Side-chain chemistry of a minibinder against a Pseudomonas antitoxin domain

This site asked a binder to cover greasy side chains and exposed backbone while also accommodating charges of both signs, which are costly to bury without a partner. The target was the antitoxin Xre/MbcA/ParS toxin-binding domain-containing protein from Pseudomonas, and the starting design was a helical minibinder of 74 residues. Every structure and binding outcome here was computed, and none was measured.

Target sequence: MLHDLVHEGLPFEYLDRIASLLQAQRVVITKAICIAPSTLARRAIAGRFNAVESDRLVALVAVFEEALSLFENDVAAATEWMSSPVRGLGSKCPLDMLGTRVETKAVFDFIGQLERGVLV

Starting binder: SEENLSPEEKEKVEKAIEEIKNLPGDEESEEIIAEILKGMSEDELDALEIKAIKRGNAANRRIFVRVLAGLASQ

Predicted starting complex, target first:
């Protein structure tokens, strides 16, 4: 079901829903999924994101949900953390690590370490 | 990393976690956290980042993350 929706492209309205979820400006989301302003305008007209953009949006929400759990449902803290340089991620922001699957996996693995409180 | 820490360094990290955990989360708390972190080595900071985030209240956790991010930006 979700994989079919990602393949078909998420509806464009999900952009503002995700921004609201993070309590963040739209530009935070579009930067995180690596979409240029001209491409975004074309997606707005089309009414849907493409498959790659949609996969990045799903990954963003998944990372946010893990960060939200880490911060005990404090949305502002989770979003602030995701927007901040993180020492264990080589001083990169988690929101800047969603452009490739390798980087996204590194974010998930690090959140797991934070949840357990152990270095591995 | 924690495996590179001496027993004394591990105790220092644990003491820092307890001090941060007990702070009220106000403006003075930020200064205190900054002073605690200033006295730590890179390996101690790595361990502290992993161990401390789940141990504080929400206000201290937010301040701790902000102070660490400031150090990472330098």
């Amino acid at each position: 079901m979700l994989h079919d929706l990602v393949h078909e492209g998420l509806p464009f309205e999900y952009l503002d829903r995700i921004a609201s979820l993070l309590q963040a400006q739209r530009v935070v989301i579009t930067k995180a999924i690596c979409i240029a302003p001209s491409t975004l305008a074309r997606r707005a007209i089309a009414g849907r994101f493409n498959a790659v953009e949609s996969d990045r949006l799903v990954a963003l929400v998944a990372v946010f949900e893990e960060a939200l759990s880490l911060f005990e449902n404090d949305v502002a803290a989770a979003t602030e953390w995701m927007s901040s340089p993180v020492r264990g991620l080589g001083s990169k922001c988690p929101l800047d690590m969603l452009g490739t699957r390798v980087e996204t996996k590194a974010v998930f693995d690090f959140i797991g370490q934070l949840e357990r409180g152990v270095l591995v | 990393s924690e495996e590179n820490l001496s027993p004394e360094e591990k105790e220092k990290v644990e003491k820092a976690i307890e001090e941060i955990k007990n702070l009220p989360g106000d403006e003075e708390s930020e200064e205190i956290i900054a002073e605690i972190l200033k006295g730590m080595s890179e390996d101690e900071l790595d361990a502290l980042e992993i161990k401390a985030i789940k141990r504080g209240n929400a206000a201290n956790r937010r301040i701790f993350v902000r102070v660490l991010a400031g150090l990472a930006s330098q």

In the starting model, the binder's third helix ran from the target's Arg87 loop across a nonpolar surface that included Phe110, Leu114, Leu70 and Phe71. Its fourth helix lay over the target's Phe71 and Trp81 and faced the acidic Glu72, Asp74 and Glu80. Each round made one or more swaps in the current lead, meaning the best binder up to that point, and was judged against it.

In the presence of Ile53Gln and Lys54Leu, the first round's swaps, predicted binding was greatly diminished. On the third helix, Ile53 had rested against the target's Leu70, Phe71 and Leu114, while Lys54 had touched target Leu70 and formed a salt bridge with Glu115. The variant could not be placed on the target with confidence. A polar amide on a greasy patch and the loss of a charge pair were both plausible causes, but their effects could not be separated. The starting design remained the lead.

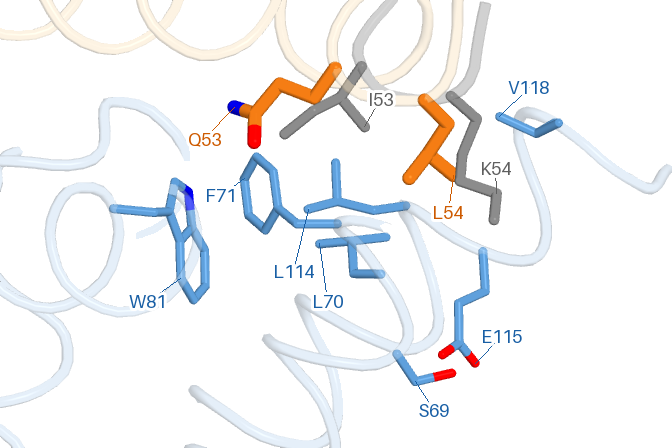
Ile53Gln and Lys54Leu near target Leu70, Phe71, Leu114 and Glu115, with old side chains in gray, new ones in orange and target residues in blue. Each close-up shows one of several predicted models, with close polar atoms joined by dashes; the text follows the consensus of the predictions, so the two can differ.

Introduced together, Lys38Ser, Arg62Lys and Val65Tyr were a setback for modelled binding and were dropped. Position 38, on the second helix, made no lasting contact with either side chain. On the fourth helix, Lys62 still touched target Ala77 but lacked the arginine's salt bridge to Asp74, and Tyr65 lay on target Phe71 and Trp81 as valine had. The binder's Lys54 also parted from target Glu115, and its Arg61 from target Phe71, so the bulkier ring may have nudged the interface out of position.

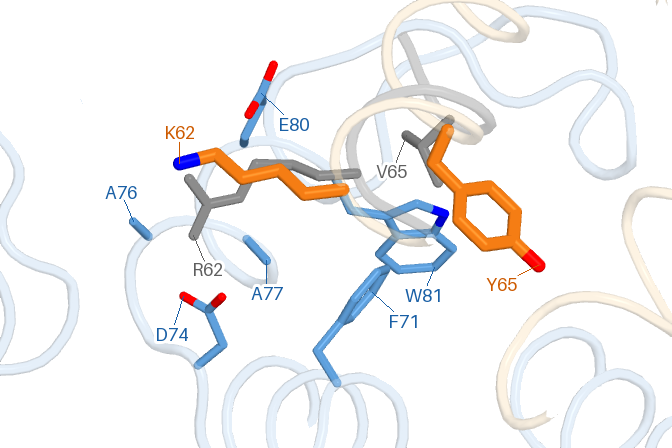
Arg62Lys and Val65Tyr beside target Phe71, Asp74, Ala77 and Trp81.

With Ala58Arg in place, the target was predicted to be engaged about as well as by the current lead. The alanine, on the fourth helix, had no consistent partner, whereas arginine reached target Asp74 and formed a salt bridge. An exposed ion pair may barely repay the cost of shedding water and ordering a long side chain. The swap was not kept.

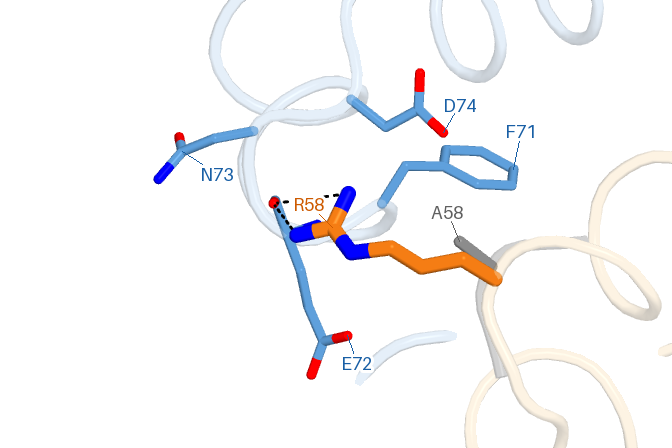
Ala58Arg with target Phe71, Glu72, Asn73 and Asp74.

Ile53Phe gave a better predicted binder and became the lead. The ring met the same target residues as isoleucine had, Leu70, Phe71 and Leu114, and probably filled the space among them more completely while keeping it nonpolar. Nearby, the binder's Ile50 gained contact with target Gln113 and its Arg61 formed a hydrogen bond to the backbone of target Leu70, although its Lys54 no longer touched that leucine.

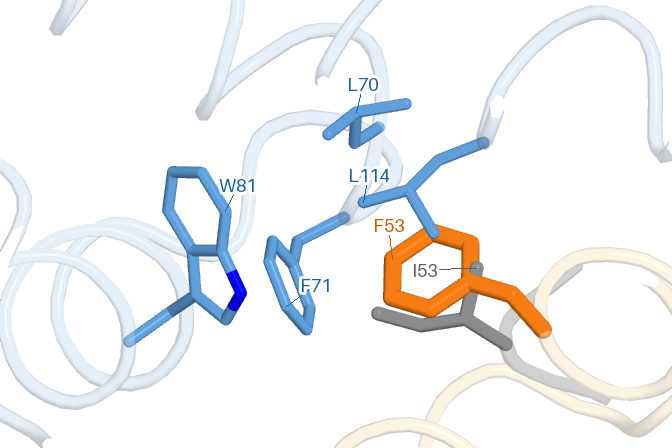
Ile53Phe among target Leu70, Phe71, Trp81 and Leu114.

In the presence of Leu48Ile, computed binding appeared enhanced, and the swap was carried forward. Neither residue at this third-helix position held a contact with the target, and the only interface change was the loss of the hydrogen bond from binder Arg61 to target Leu70. The contacts did not explain the gain.

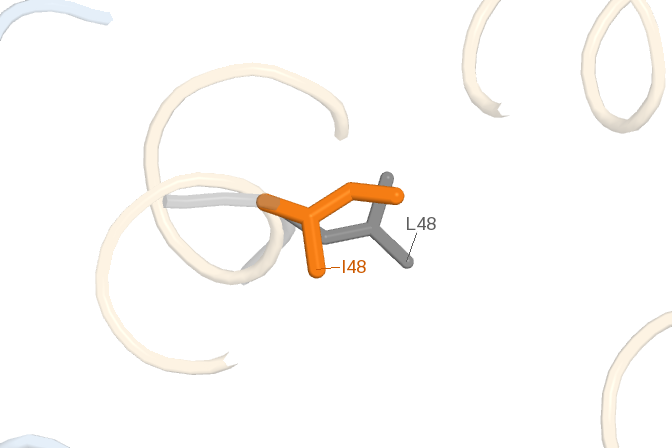
Leu48Ile on the binder, with no target residue near enough to be drawn.

Introduced into this binder, Asp43Glu and Phe53Pro were a severe setback for predicted binding, and the lead stood. Asp43 had no regular partner, but Phe53 had covered the target's Leu70, Phe71 and Leu114. No reliable bound arrangement emerged for the variant. Proline was the likelier culprit, since it removes both the aromatic ring and a backbone hydrogen bond within the helix, though it was not tested alone.

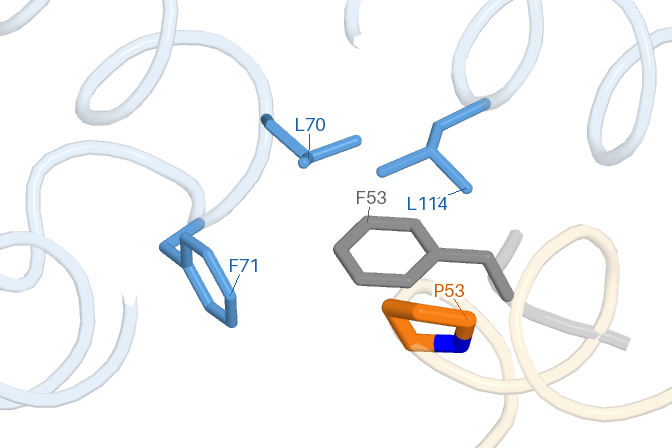
Phe53Pro facing target Leu70, Phe71 and Leu114.

With Ala47Val and Asn57Ser in place, the target was engaged better in the model than by the current lead, and both swaps were adopted. On the third helix, Ala47 had only grazed target Leu119, and the larger valine settled against it. Loop position 57 had no stable contact before or after. The binder's Arg61 regained its hydrogen bond to the backbone of target Leu70, and its Ala69 came to rest on target Pro85. Added nonpolar contact was a reasonable explanation, although the serine may also have contributed.

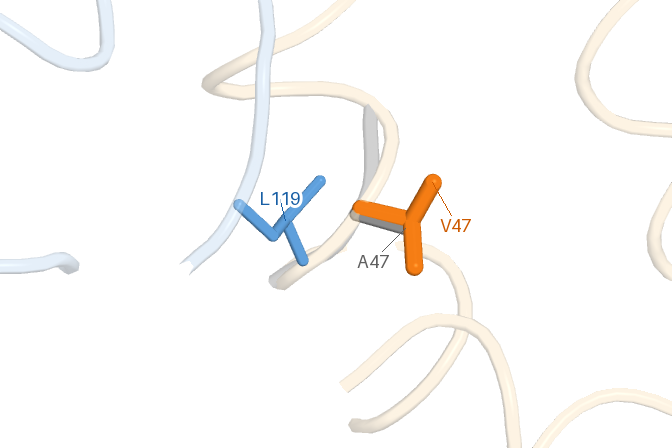
Ala47Val next to target Leu119.

Asp46Leu made for a far worse predicted binder and was discarded. The third-helix aspartate had formed a salt bridge with target Arg87, whereas leucine only brushed Arg87, Gly88 and Phe110. The binder's Glu42 and Glu49 both lost hydrogen bonds to that arginine, and new contacts to it from binder Leu71 and Ala72 did not compensate. This single swap suggested that Asp46 held the target's arginine where a wider polar network could form around it.

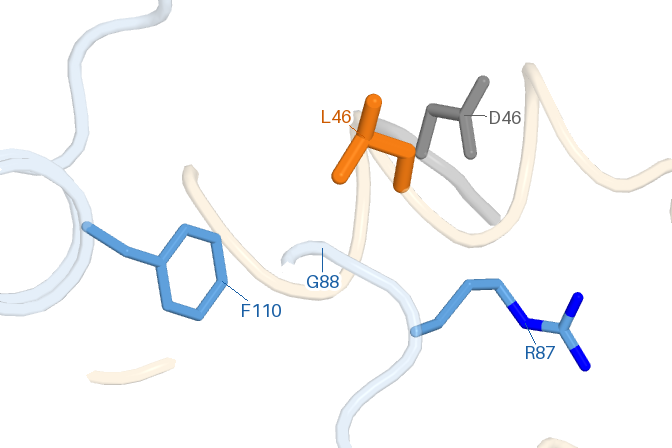
Asp46Leu beside target Arg87, Gly88 and Phe110.

In the presence of Glu2Pro, Leu45Val and Arg62Leu, expected binding fell sharply, and none was retained. Glu2, in the binder's opening loop, had scarcely reached target Leu119. Leu45 had lain against target Arg87, and Arg62 had touched target Ala77 while pairing, in this lead, with Glu80. The variant's placement was too uncertain to read new contacts from it. Less support for the target's arginine or the loss of a charge facing its acidic patch could each have mattered.

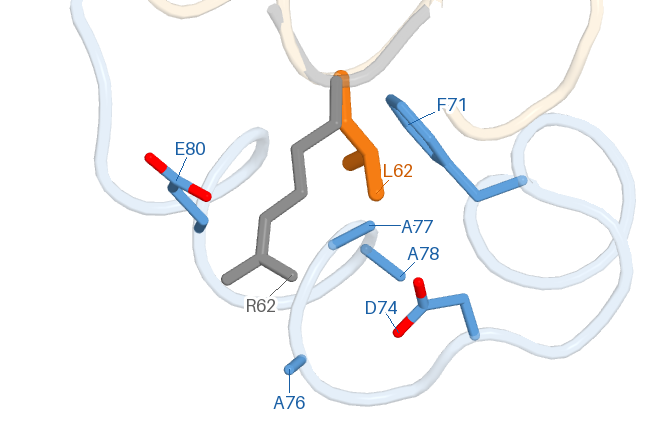
Arg62Leu, laid onto the earlier design's pose, near target Asp74, Ala77 and Glu80.

Introduced alone, Ala69Arg was a setback for computed binding and was set aside. The small fourth-helix alanine had sat on target Pro85. Arginine instead touched target Ser84 and paired with Glu80, while the binder's Arg66 lost its own bridge to that glutamate and its Glu49 lost a hydrogen bond to the backbone of target Arg87. The new bridge seemed merely to replace an old one, at the price of a poorer fit along the target's loop.

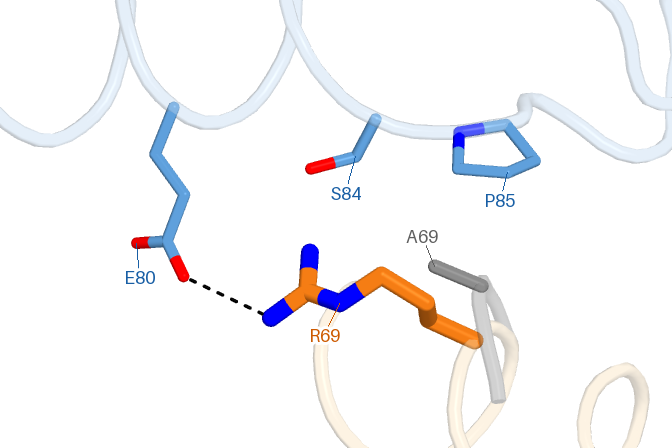
Ala69Arg with target Glu80, Ser84 and Pro85.

With Gly56Leu, Ala58Val and Arg66Gly in place, the target was predicted to be engaged better than by the current lead, and all three were carried forward. Loop position 56 made no sustained contact either way. Val58 leaned on target Glu72, which alanine had hardly reached, and Gly66 gave up the salt bridge to target Glu80. That bridge was apparently dispensable, perhaps because binder Arg62 also paired with Glu80. No single swap could be credited with the gain.

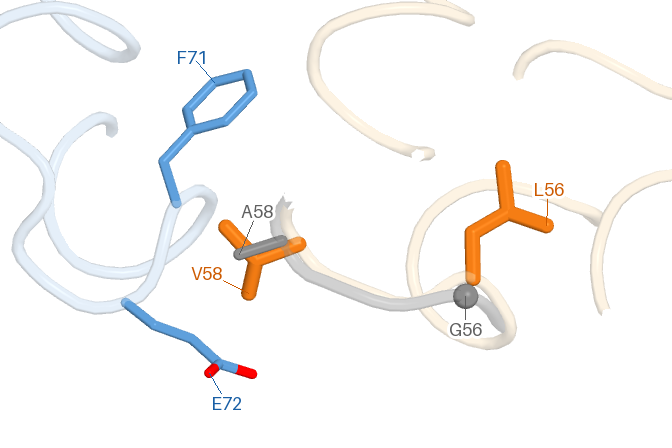
Ala58Val and Gly56Leu shown with target Phe71 and Glu72.

Ala72Asp brought essentially no change in predicted binding. Near the end of the fourth helix, alanine had skimmed target Pro85 and Ser91, while aspartate formed a salt bridge with target Arg87 and a hydrogen bond to Ser91. As with Ala58Arg, the new polar contacts may only have offset the cost of taking a charge away from water. The lead kept its alanine.

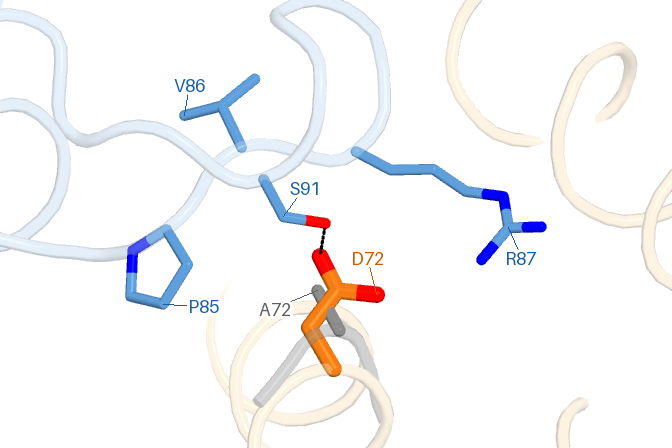
Ala72Asp near target Pro85, Val86, Arg87 and Ser91.

In the presence of Glu2Asp, Val58Phe and Arg62Phe, modelled binding appeared diminished, so the lead was unchanged. Asp2 lost a faint contact with target Leu119. Phe58 spread over the target's Phe71, Glu72, Asp74 and Ala77, and Phe62 lay on its Ala77 and Glu80 without the arginine's bridges to Asp74 and Glu80. The bridges from binder Lys54 to target Glu115 and from binder Arg61 to target Glu72 vanished too. Covering acidic groups with rings while removing their charge partners was probably a poor trade.

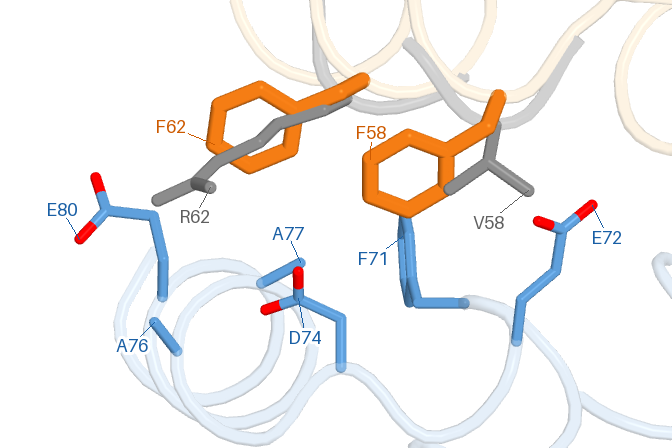
Val58Phe and Arg62Phe over target Phe71, Glu72, Asp74, Ala77 and Glu80.

Introduced into the third helix, Ile50Asp was a major setback for predicted binding and went no further. Isoleucine had nestled among the target's Phe110, Gln113, Gly117, Val118 and Leu119. Aspartate offered only a hydrogen bond to target Gln113, and the binder's Glu49 lost its bond to the backbone of target Arg87. The likely penalty came from losing broad hydrophobic contact and putting a charge in a largely nonpolar setting.

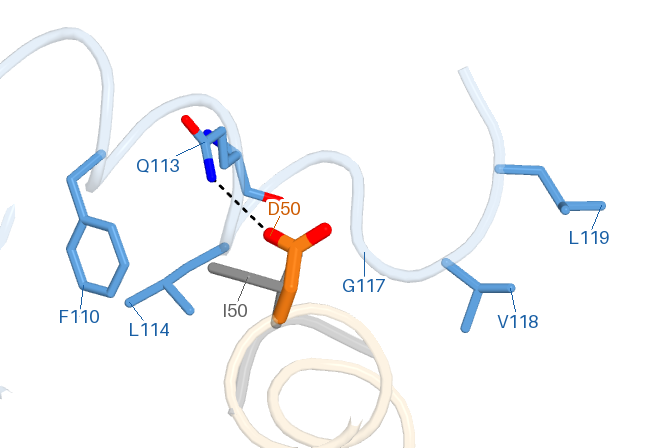
Ile50Asp among target Phe110, Gln113, Gly117, Val118 and Leu119.

With Glu49Phe, Lys51His and Ala69Ser in place, the target was engaged far worse in the prediction than by the current lead, which was retained. Glu49 had hydrogen bonded to the backbone of target Arg87 and Gly88, whereas phenylalanine lay against target Val86, Phe110 and Leu114. His51 exchanged the lysine's contact with target Leu119 for a hydrogen bond to the backbone of Gly117, and Ser69 stayed on target Pro85. Suspicion fell mainly on position 49, because a phenyl ring cannot replace those backbone bonds.

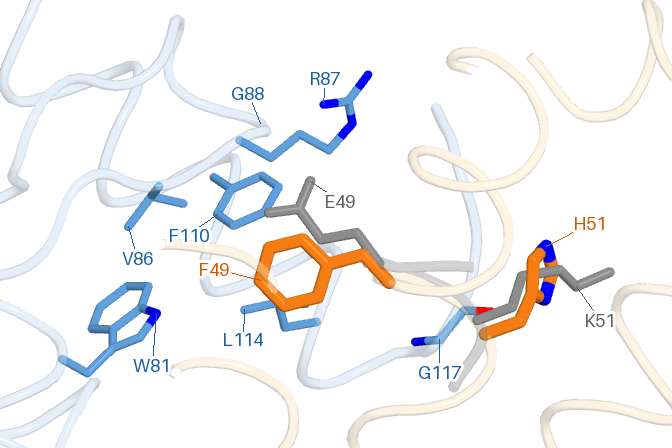
Glu49Phe and Lys51His with target Val86, Arg87, Gly88, Phe110, Leu114 and Gly117.

Leu45Phe, Glu49Asn and Ala69Pro together yielded a far worse predicted binder and were rejected. The original residues had all met the target's loop from Pro85 to Gly88, and the variant found no dependable position on the target. Asparagine may have been too short to make the glutamate's hydrogen bonds, phenylalanine may have crowded target Arg87, and proline may have distorted the fourth helix. The round could not distinguish among these.

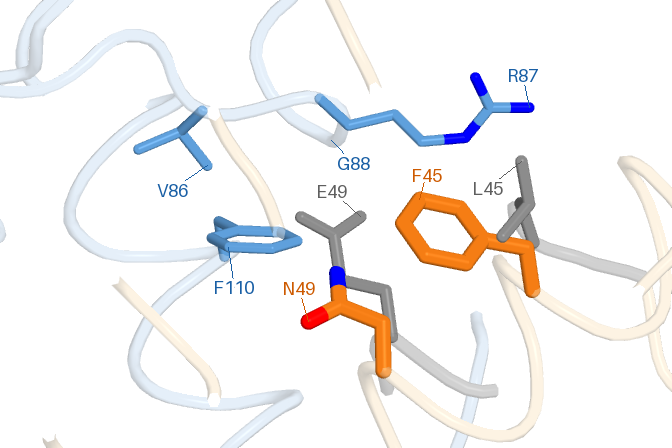
Glu49Asn and Leu45Phe beside target Val86, Arg87, Gly88 and Phe110.

In the presence of Glu2Ile, Glu42Asp and Ala72Leu, computed binding appeared largely unaffected, and the swaps were not adopted. Ile2 remained at the fringe of target Leu119. Asp42 preserved the glutamate's backbone hydrogen bond and salt bridge with target Arg87, suggesting that either acid could serve. Leu72 covered the target's Pro85, Val86, Arg87 and Ser91, much more than alanine had, yet the set showed no net benefit.

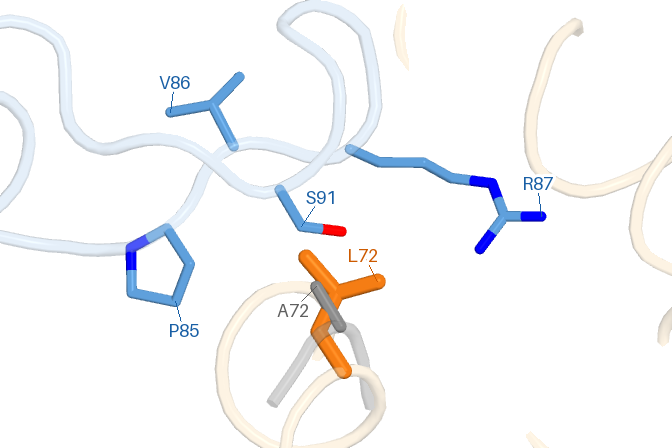
Ala72Leu against target Pro85, Val86, Arg87 and Ser91.

Introduced by itself, Arg61Gln was a setback for predicted binding, so arginine stayed. From the fourth helix it had lain on target Phe71, paired with Glu72 and hydrogen bonded to the backbone of Leu70. The shorter, neutral glutamine kept none of this. Because the hydrogen bond had disappeared without apparent harm in the Leu48Ile round, the charge pair and the contact with the ring probably mattered more.

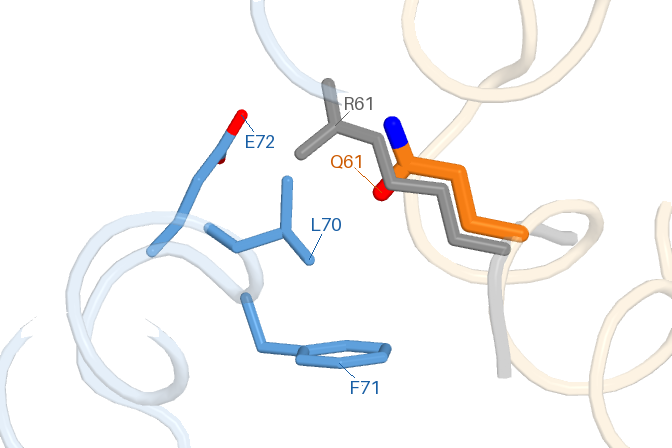
Arg61Gln near target Leu70, Phe71 and Glu72.

With Ala69Ser alone in place, the target was engaged in the model about as well as by the current lead, and alanine was kept. Serine replaced the nonpolar contact on target Pro85 with a hydrogen bond to its backbone, apparently an even exchange. This also implied that the earlier loss with Glu49Phe, Lys51His and Ala69Ser came chiefly from one or both of the other swaps.

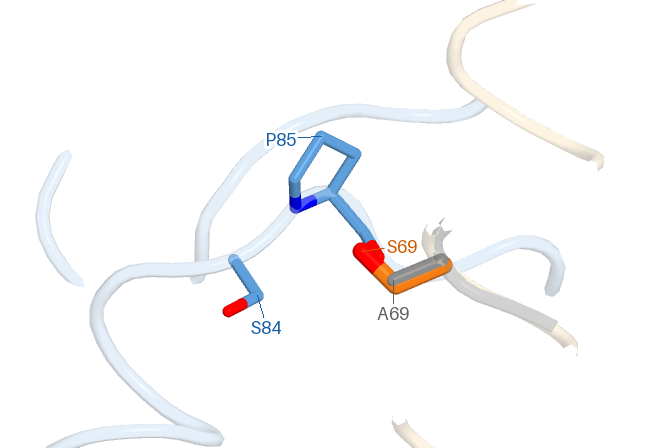
Ala69Ser beside target Ser84 and Pro85.

The best design overall was the lead formed by the Gly56Leu, Ala58Val and Arg66Gly round, which also carried Ile53Phe, Leu48Ile, Ala47Val and Asn57Ser. It was predicted to bind far better than the starting design, and its interface was modelled with confidence.

Final binder: SEENLSPEEKEKVEKAIEEIKNLPGDEESEEIIAEILKGMSEDELDVIEIKAFKRLSVANRRIFVGVLAGLASQ

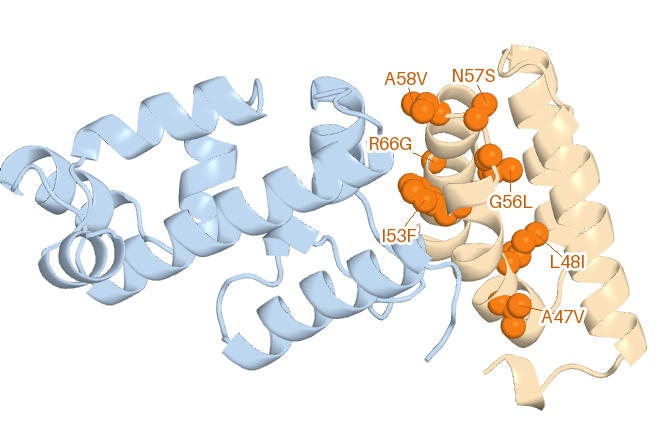
The whole final complex, with the target in pale blue, the binder in pale orange and the side chains that differ from the start as orange spheres.

The predictions favored a nonpolar center with matched charges on either side. At the center, they preferred the binder's Ile50 against the target surface formed by Phe110, Val118 and Leu119, and phenylalanine over isoleucine at position 53 against target Leu70, Phe71 and Leu114. The best design also placed compact valines at 65 over target Phe71 and Trp81, at 47 beside target Leu119 and at 58 beside target Glu72, though none of these was tested alone.

Around target Arg87, the models favored an acidic cradle on the binder: Asp46 for the salt bridge, Glu49 for the loop backbone and either acid at 42, with Leu45 alongside. Across the center they favored positive charge, with binder Arg61 facing target Glu72 and, on less direct evidence, binder Arg62 facing target Asp74 and Glu80 and binder Lys54 facing target Glu115. Binder position 69 suited a small residue, alanine or serine, next to target Pro85.

Predicted binding suffered in variants that put polar groups into the nonpolar center, replaced the acids at binder positions 46 or 49, took arginine from 61 or 62, added bulk at 65 or 69, or placed proline in an interface helix. Extra salt bridges from binder positions 58 and 72 earned no predicted gain, so the models favored refining the nonpolar fit while preserving the polar network around it.